The target is a DUF503 domain-containing protein.

Target sequence: MVVAVLELTLTFYAESLKDKRSVVKRVLSRARSEFNVSAAEVDELDNPGGAVVAFSSVGSDRRYLEGQIMKLEEFVDRLEIAEIVDAHRELLNL

Starting nanobody, numbered sequentially rather than by an antibody scheme: QVQLVESGGGLVQAGGSLRLSCAASGITGRIVQRGWYRQAPGKERELVAGIYIGSGKIYYADSVKGRFTISRDNAKNTVYLQMNSLKPEDTAVYYCAANILGDKLKVYWGQGTQVTVSS

The two are predicted to dock like this:
Amino acid sequence: MVVAVLELTLTFYAESLKDKRSVVKRVLSRARSEFNVSAAEVDELDNPGGAVVAFSSVGSDRRYLEGQIMKLEEFVDRLEIAEIVDAHRELLNL
Amino acid sequence: QVQLVESGGGLVQAGGSLRLSCAASGITGRIVQRGWYRQAPGKERELVAGIYIGSGKIYYADSVKGRFTISRDNAKNTVYLQMNSLKPEDTAVYYCAANILGDKLKVYWGQGTQVTVSS
């Protein structure tokens, strides 16, 4: 089986840490509604202008999963909620 | 080591102007975002204005729109905050911030500069 991981480093404007949490929740919620992925904020929790979010999915077809995470990254970028400043992709054969 | 140094704070009468500066040094990555925050006594630190370095897109808090202008000088690694039509409500410690991407993203803060607006 194959596990795909996409890690995105985001920047955005939020008035406070509370408002940042709302921005990140919106990104994660929109991604989960369009893609069959698990999603969470995984780093920079105290950074009011940035976050690191990660997504994962599992399947049997490596090329399908590669395409899915590329489409997911493009989707997050097109939301215009945040700027993606770094992306990390990994596929694990288990 | 990354250092951010604010300057330009002080005491000013309501309706007056101040220009804050924030110079960055010791940068060991890519600056992706610069901003100004403020914190009044007993209140949470809040974003005032920001710039995405790549796109150049600018943000202002509603409370300062039309009165404050953020700008940058890339050659000096410096951002500015021009504050016009100052009000007593603008009294706070003003901090500059930089989000810098090295191996990972990290936010850096200056030490702060006091702005006091008197009636």

All structures and binding outcomes here are computational predictions, not measured results.

## Mutant 1: V32→T

In the starting design, our first lead, V32 of CDR1 rests against target V85. With threonine there, the nanobody is less likely to bind, by the model. T32 keeps the contact and binder Q33 gains one with target T11, so the contacts do not explain the decline. Valine stays.

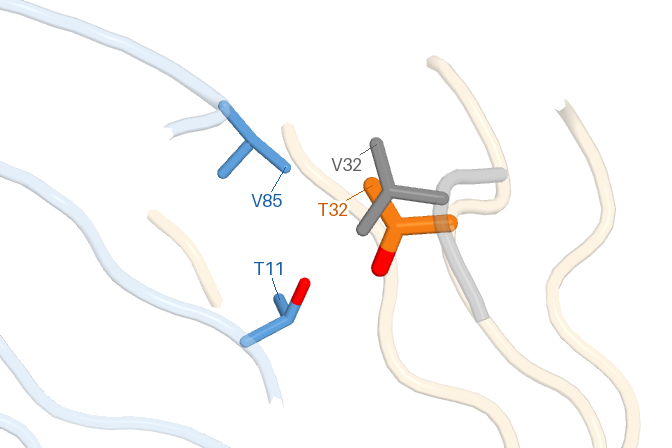
V32→T, with the old side chain in gray, the new one in orange, and target T11 and V85 in blue. In every panel, a dashed line is a polar contact in that particular model; some don't hold up in repeat predictions, and the text doesn't count them.

## Mutant 2: G50→R

Arginine replaces the binder's G50, a CDR2 residue that only grazes target Y13. The model rates this mutant far less likely to bind and cannot place it reliably on the target. A long, charged side chain may be hard to accommodate beside the target's Y13 loop.

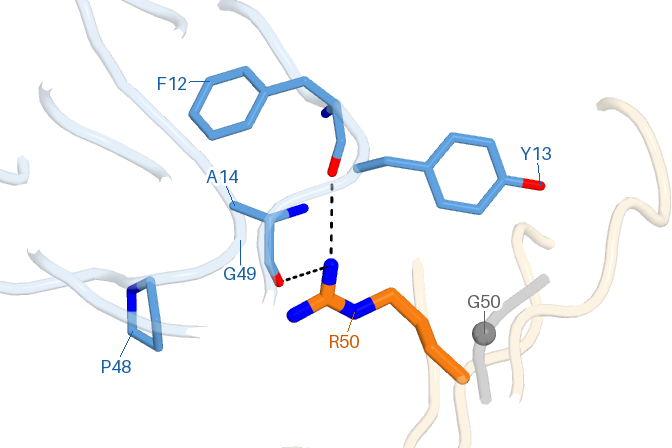
Binder G50→R with target F12, Y13, A14, P48 and G49.

## Mutant 3: L101→Y

L101 in CDR3, which lies against target V85 and D86, becomes tyrosine. Binding is predicted to be less likely. Y101 touches target T9 and D86 and hydrogen-bonds to the latter, but leaves V85. The new bond probably does not repay the lost hydrophobic contact.

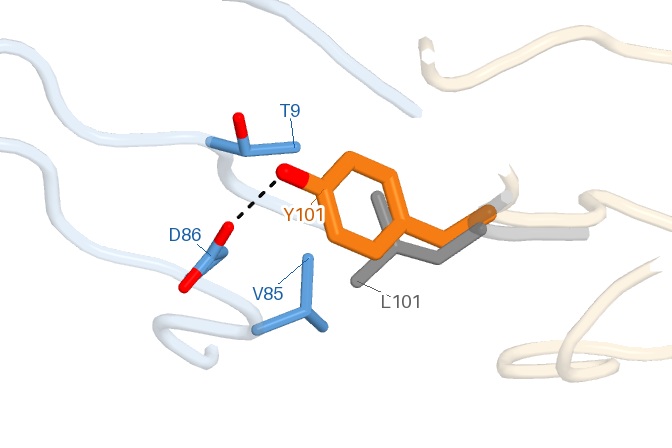
L101→Y with target T9, V85 and D86.

## Mutant 4: L105→R

This mutation puts arginine at CDR3's L105, which nestles among target T9, T11, E44 and G50. By the model, the result is far less likely to bind. No dependable complex emerges to inspect, but burying a charge where leucine fits plausibly costs more than any attraction to target E44 returns.

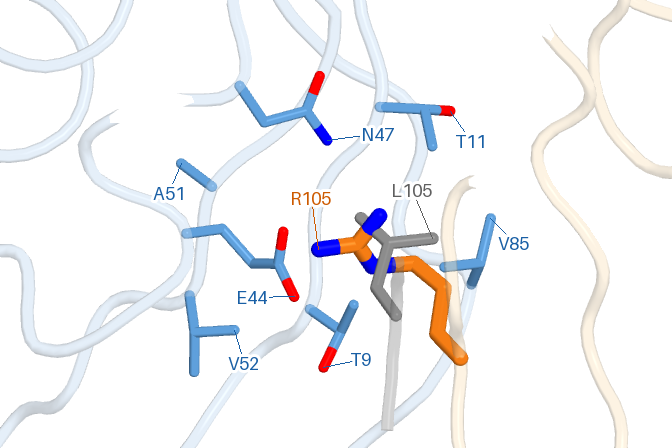
L105→R with target residues including T9, T11, E44 and N47.

## Mutant 5: V32→R

Binder V32, the neighbor of target V85, now becomes arginine. The mutant is about as likely to bind as the current lead, by the model, and is not adopted. R32 still meets target V85, although binder R30 loses its hydrogen bond to that residue's backbone. The position seems to have room for a long side chain.

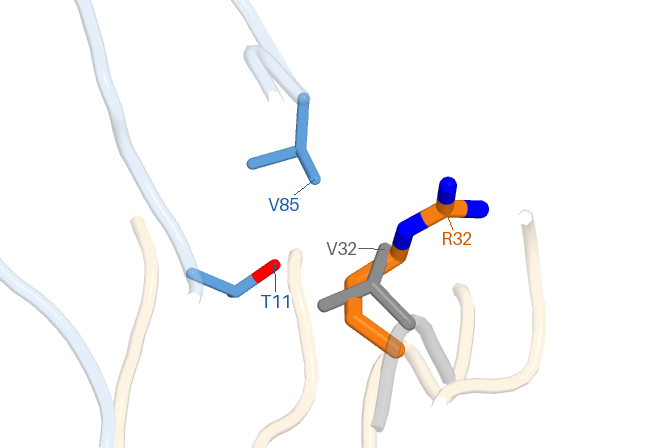
V32→R with target T11 and V85.

## Mutant 6: G50→I

Isoleucine takes the place of binder G50, at the fringe of target Y13. The predicted likelihood of binding is essentially unchanged, and glycine stays. I50 brushes target F12, while binder Q33, I51 and Y52 each lose a contact with target Y13. Nonpolar bulk appears tolerable here, though it brings no benefit.

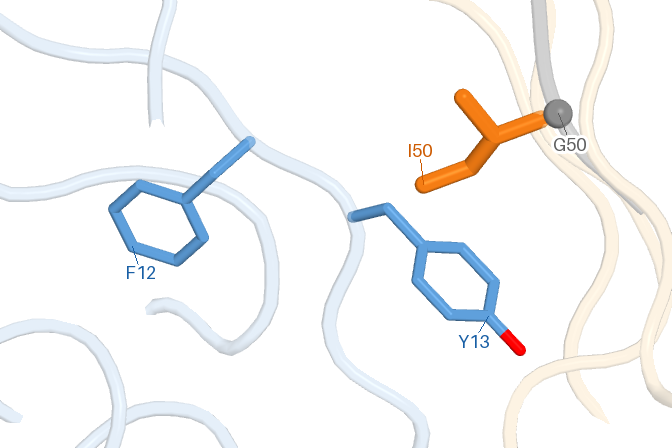
Binder G50→I with target F12 and Y13.

## Mutant 7: Q33→K

Q33 in CDR1 hydrogen-bonds to the backbone of target F12 and leans on target Y13. Changing it to lysine makes binding less likely, according to the model.

K33 keeps both interactions and adds packing and a hydrogen bond with target T11. Backbone bonds form elsewhere, but three framework contacts disappear: binder Y37 with target P48, binder L47 with target A14, and L47's backbone bond to target E15. Despite the added bonds, a charge may be unwelcome so close to the target's aromatic residues.

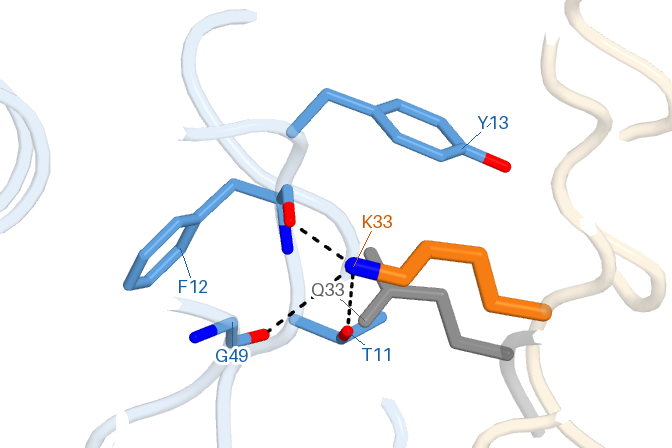
Q33→K with target T11, F12, Y13 and G49.

## Mutant 8: K106→A

K106 in CDR3, in glancing contact with target E44 and N47, is trimmed to alanine. The model finds this mutant less likely to bind. A106 only skims target N47, and the same three framework contacts are lost. Lysine may offer a useful attraction to the acidic target E44 even without close packing.

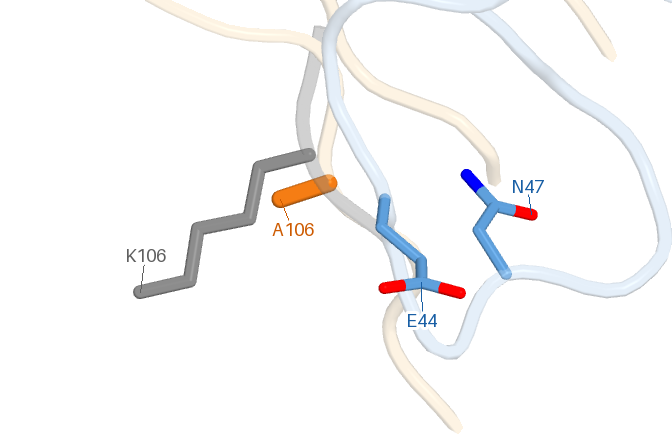
K106→A with target E44 and N47.

## Mutant 9: V32→H

Histidine replaces binder V32 against target V85. Binding is neither more nor less likely by the model, so the current lead stands. H32 retains that contact. Binder Y52 gains a hydrogen bond to the backbone of target F12, perhaps offsetting the loss of binder R30's bond to target V85 and of contacts with target E83.

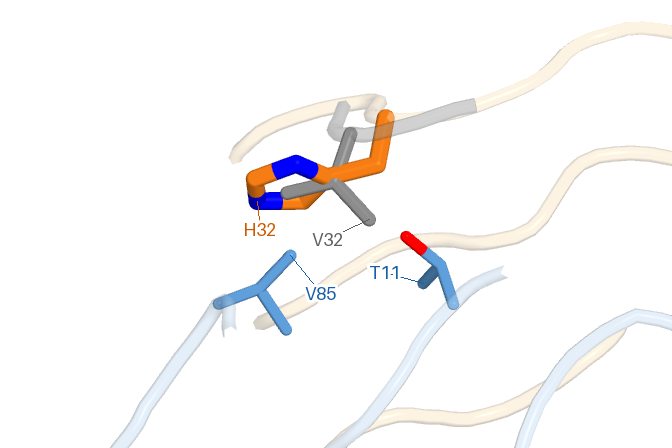
V32→H with target T11 and V85.

## Mutant 10: N99→S

N99 in CDR3, a hydrogen-bond partner of target N47, is shortened to serine. The model judges the mutant about equally likely to bind, and asparagine is retained. S99 loses the bond and scarcely reaches target T11. New hydrogen bonds from other binder residues to target T11, E44 and E83 may compensate.

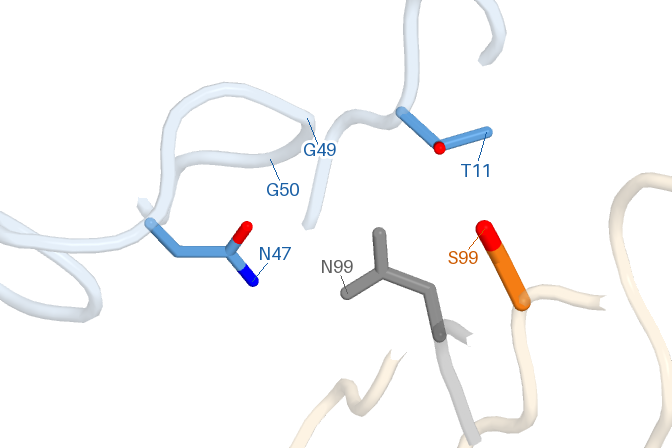
N99→S with target T11, N47, G49 and G50.

## Mutant 11: V107→I

V107 in CDR3 sits against target N47, and isoleucine extends it by one carbon. This mutant is more likely to bind, by the model, and becomes the current lead. I107 reaches target P48 as well as N47. The extra carbon probably fills space beside the nonpolar proline ring without disturbing other contacts.

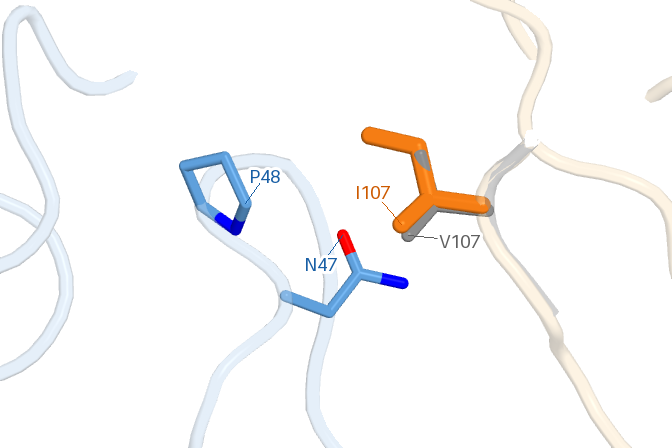
V107→I with target N47 and P48.

## Mutant 12: G50→K

With I107 in place, lysine is substituted for binder G50, which has only marginal contact with target Y13. The prediction is that binding becomes far less likely. K50 hydrogen-bonds to the backbone of target F12, but binder Y52 loses its hold on target Y13, and binder Y59 its bond to target E15. Since arginine also fares badly and isoleucine is tolerated, a long, positively charged side chain seems to be the problem, more than bulk alone.

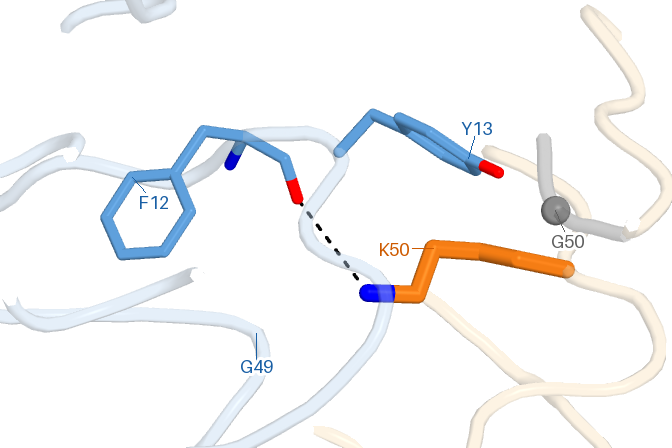
Binder G50→K with target F12, Y13 and G49.

## Mutant 13: L101→R

Binder L101, packed against target V85 and D86, becomes arginine. By the model, this design is less likely to bind than the current lead. R101 forms a salt bridge with target D86 and touches T9, but gives up V85, while binder L105 parts from target E44. As with tyrosine, a polar bond appears a poor trade for leucine's packing.

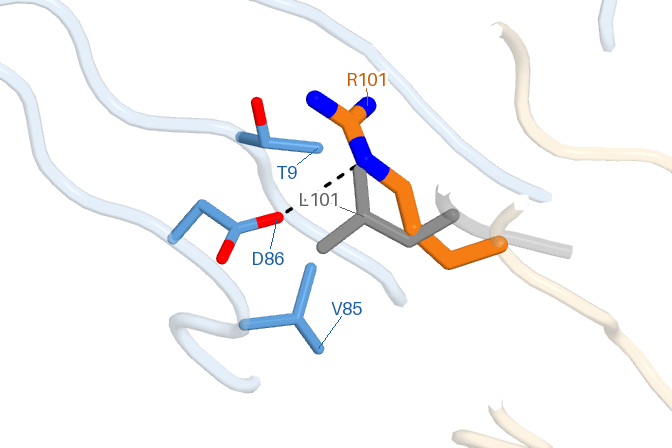
L101→R with target T9, V85 and D86.

## Mutant 14: L101→P

The same leucine over target V85 and D86 is changed to proline. The mutant is far less likely to bind, by the model, which offers no trustworthy arrangement of the complex. Proline restricts the backbone and lacks an amide hydrogen, so it may distort CDR3.

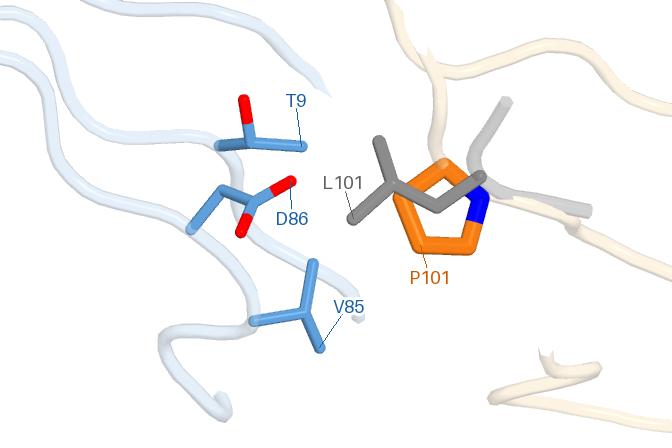
L101→P with target T9, V85 and D86.

## Mutant 15: Y59→V

Y59 in CDR2 lies against target Y13 and hydrogen-bonds to target E15. Valine in its place leaves the nanobody far less likely to bind, in the model's estimate. V59 still touches target Y13 but cannot bond to E15, and binder Y52 loses hydrogen bonds to target T11 and Y13. Tyrosine's reach and hydroxyl probably both help seat CDR2.

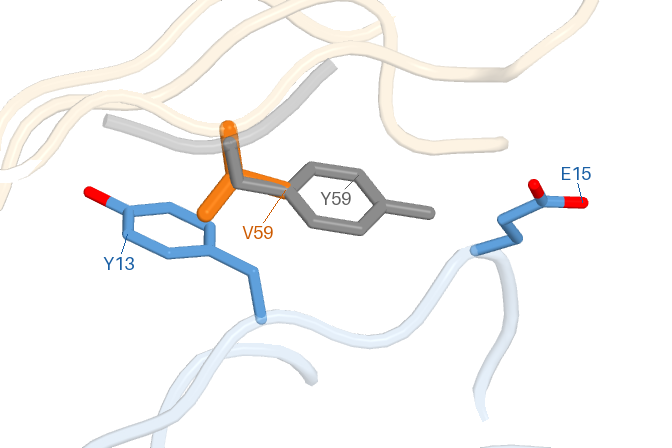
Y59→V with target Y13 and E15.

## Mutant 16: Y59→L

Leucine now replaces binder Y59, the partner of target Y13 and E15. The model makes this mutant less likely to bind, so tyrosine stays. L59 keeps contact with target Y13 but lacks the E15 bond, and the three framework contacts are lost as others form. The penalty is milder than valine's, perhaps because leucine fills more of the ring's space.

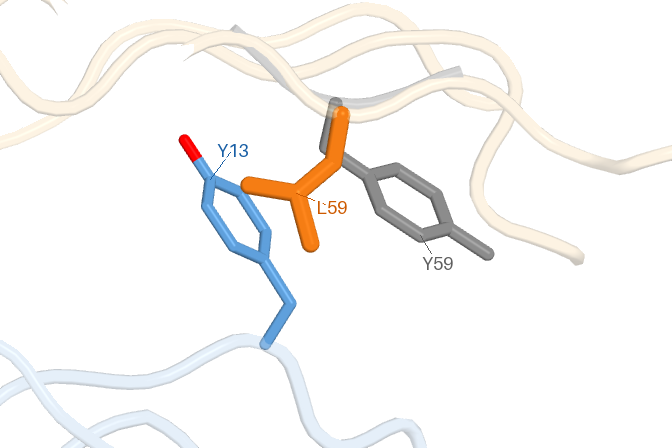
Y59→L with target Y13, the old binder superimposed on the new pose.

## Mutant 17: Q33→L

Binder Q33, which bonds to the backbone of target F12 and touches Y13, becomes leucine. Binding is more likely, by the model, and L33 joins I107 in the current lead.

L33 gives up the hydrogen bond and packs against both target F12 and Y13. Binder V32 and N99 gain contacts with target T11. Given the result with lysine, this aromatic patch seems to prefer a nonpolar neighbor. The three framework contacts vanish here too, so their loss alone cannot account for earlier setbacks.

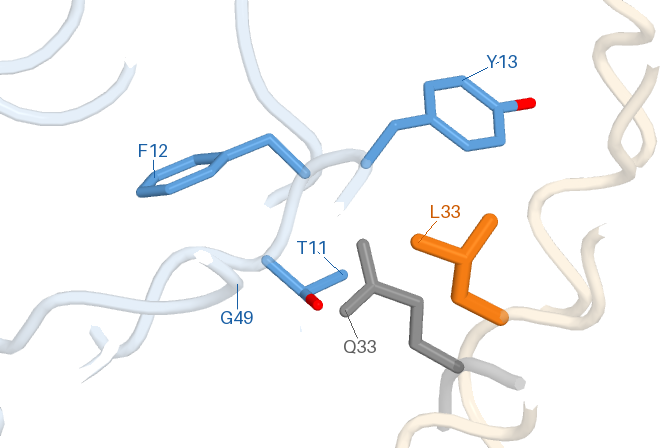
Q33→L with target T11, F12, Y13 and G49.

## Mutant 18: Y52→M

Methionine replaces CDR2's Y52, which spans target T11, F12, Y13 and E83. The model rates the mutant more likely to bind, making it the current lead. M52 packs against target F12, Y13 and E83, and its backbone hydrogen-bonds to Y13. Binder L33 exchanges target F12 for G49, while binder Y37 and L47 regain target P48 and A14. A flexible side chain may let the surrounding interface settle better than a rigid ring does.

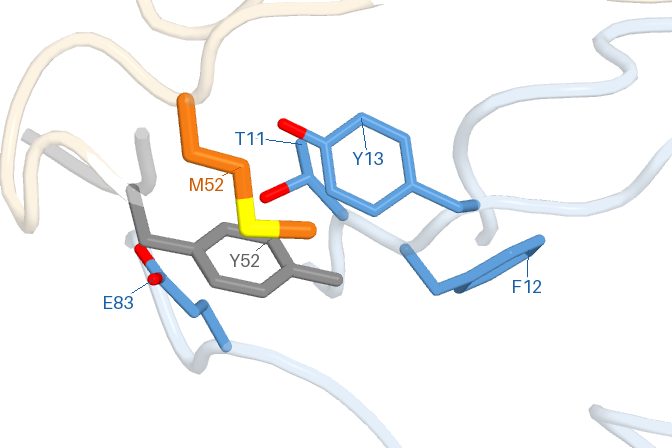
Y52→M with target T11, F12, Y13 and E83.

## The resulting design

The best design carries V107→I, Q33→L and Y52→M and is, by the model, far more likely to bind than the starting nanobody.

Final sequence: QVQLVESGGGLVQAGGSLRLSCAASGITGRIVLRGWYRQAPGKERELVAGIMIGSGKIYYADSVKGRFTISRDNAKNTVYLQMNSLKPEDTAVYYCAANILGDKLKIYWGQGTQVTVSS

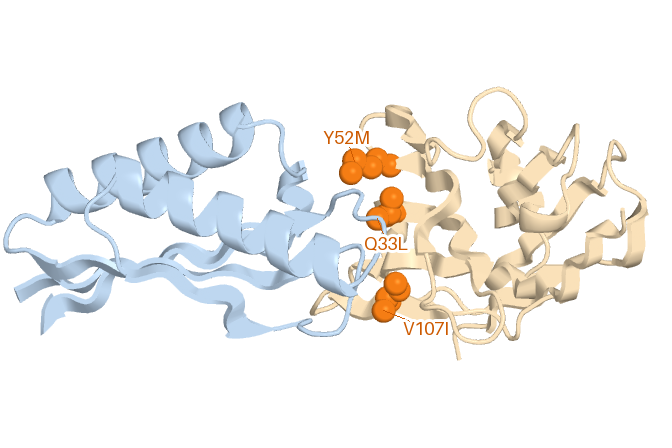
The final complex, with the target in pale blue, the binder in pale orange and the mutated side chains as orange spheres.

The predictions favor a binder that surrounds the target's F12–E15 loop, especially Y13. On the binder, this calls for leucine at 33, flexible methionine at 52, and tyrosine at 59 to reach target E15, supported by framework L47. The target's N47–P48 loop suits isoleucine at binder position 107, alongside framework Y37 and W109. Leucines at binder positions 101 and 105 cover the target's strands around V85 and T9, and lysine is preferred to alanine at 106. Binder position 32 accepts arginine or histidine, though threonine does worse, and 99 accepts serine.

The predictions disfavor positive charge at binder positions 33, 50, 101 and 105, proline or tyrosine at 101, and smaller aliphatic residues at 59. Against this target, they generally reward well-fitted nonpolar side chains over added hydrogen bonds or salt bridges.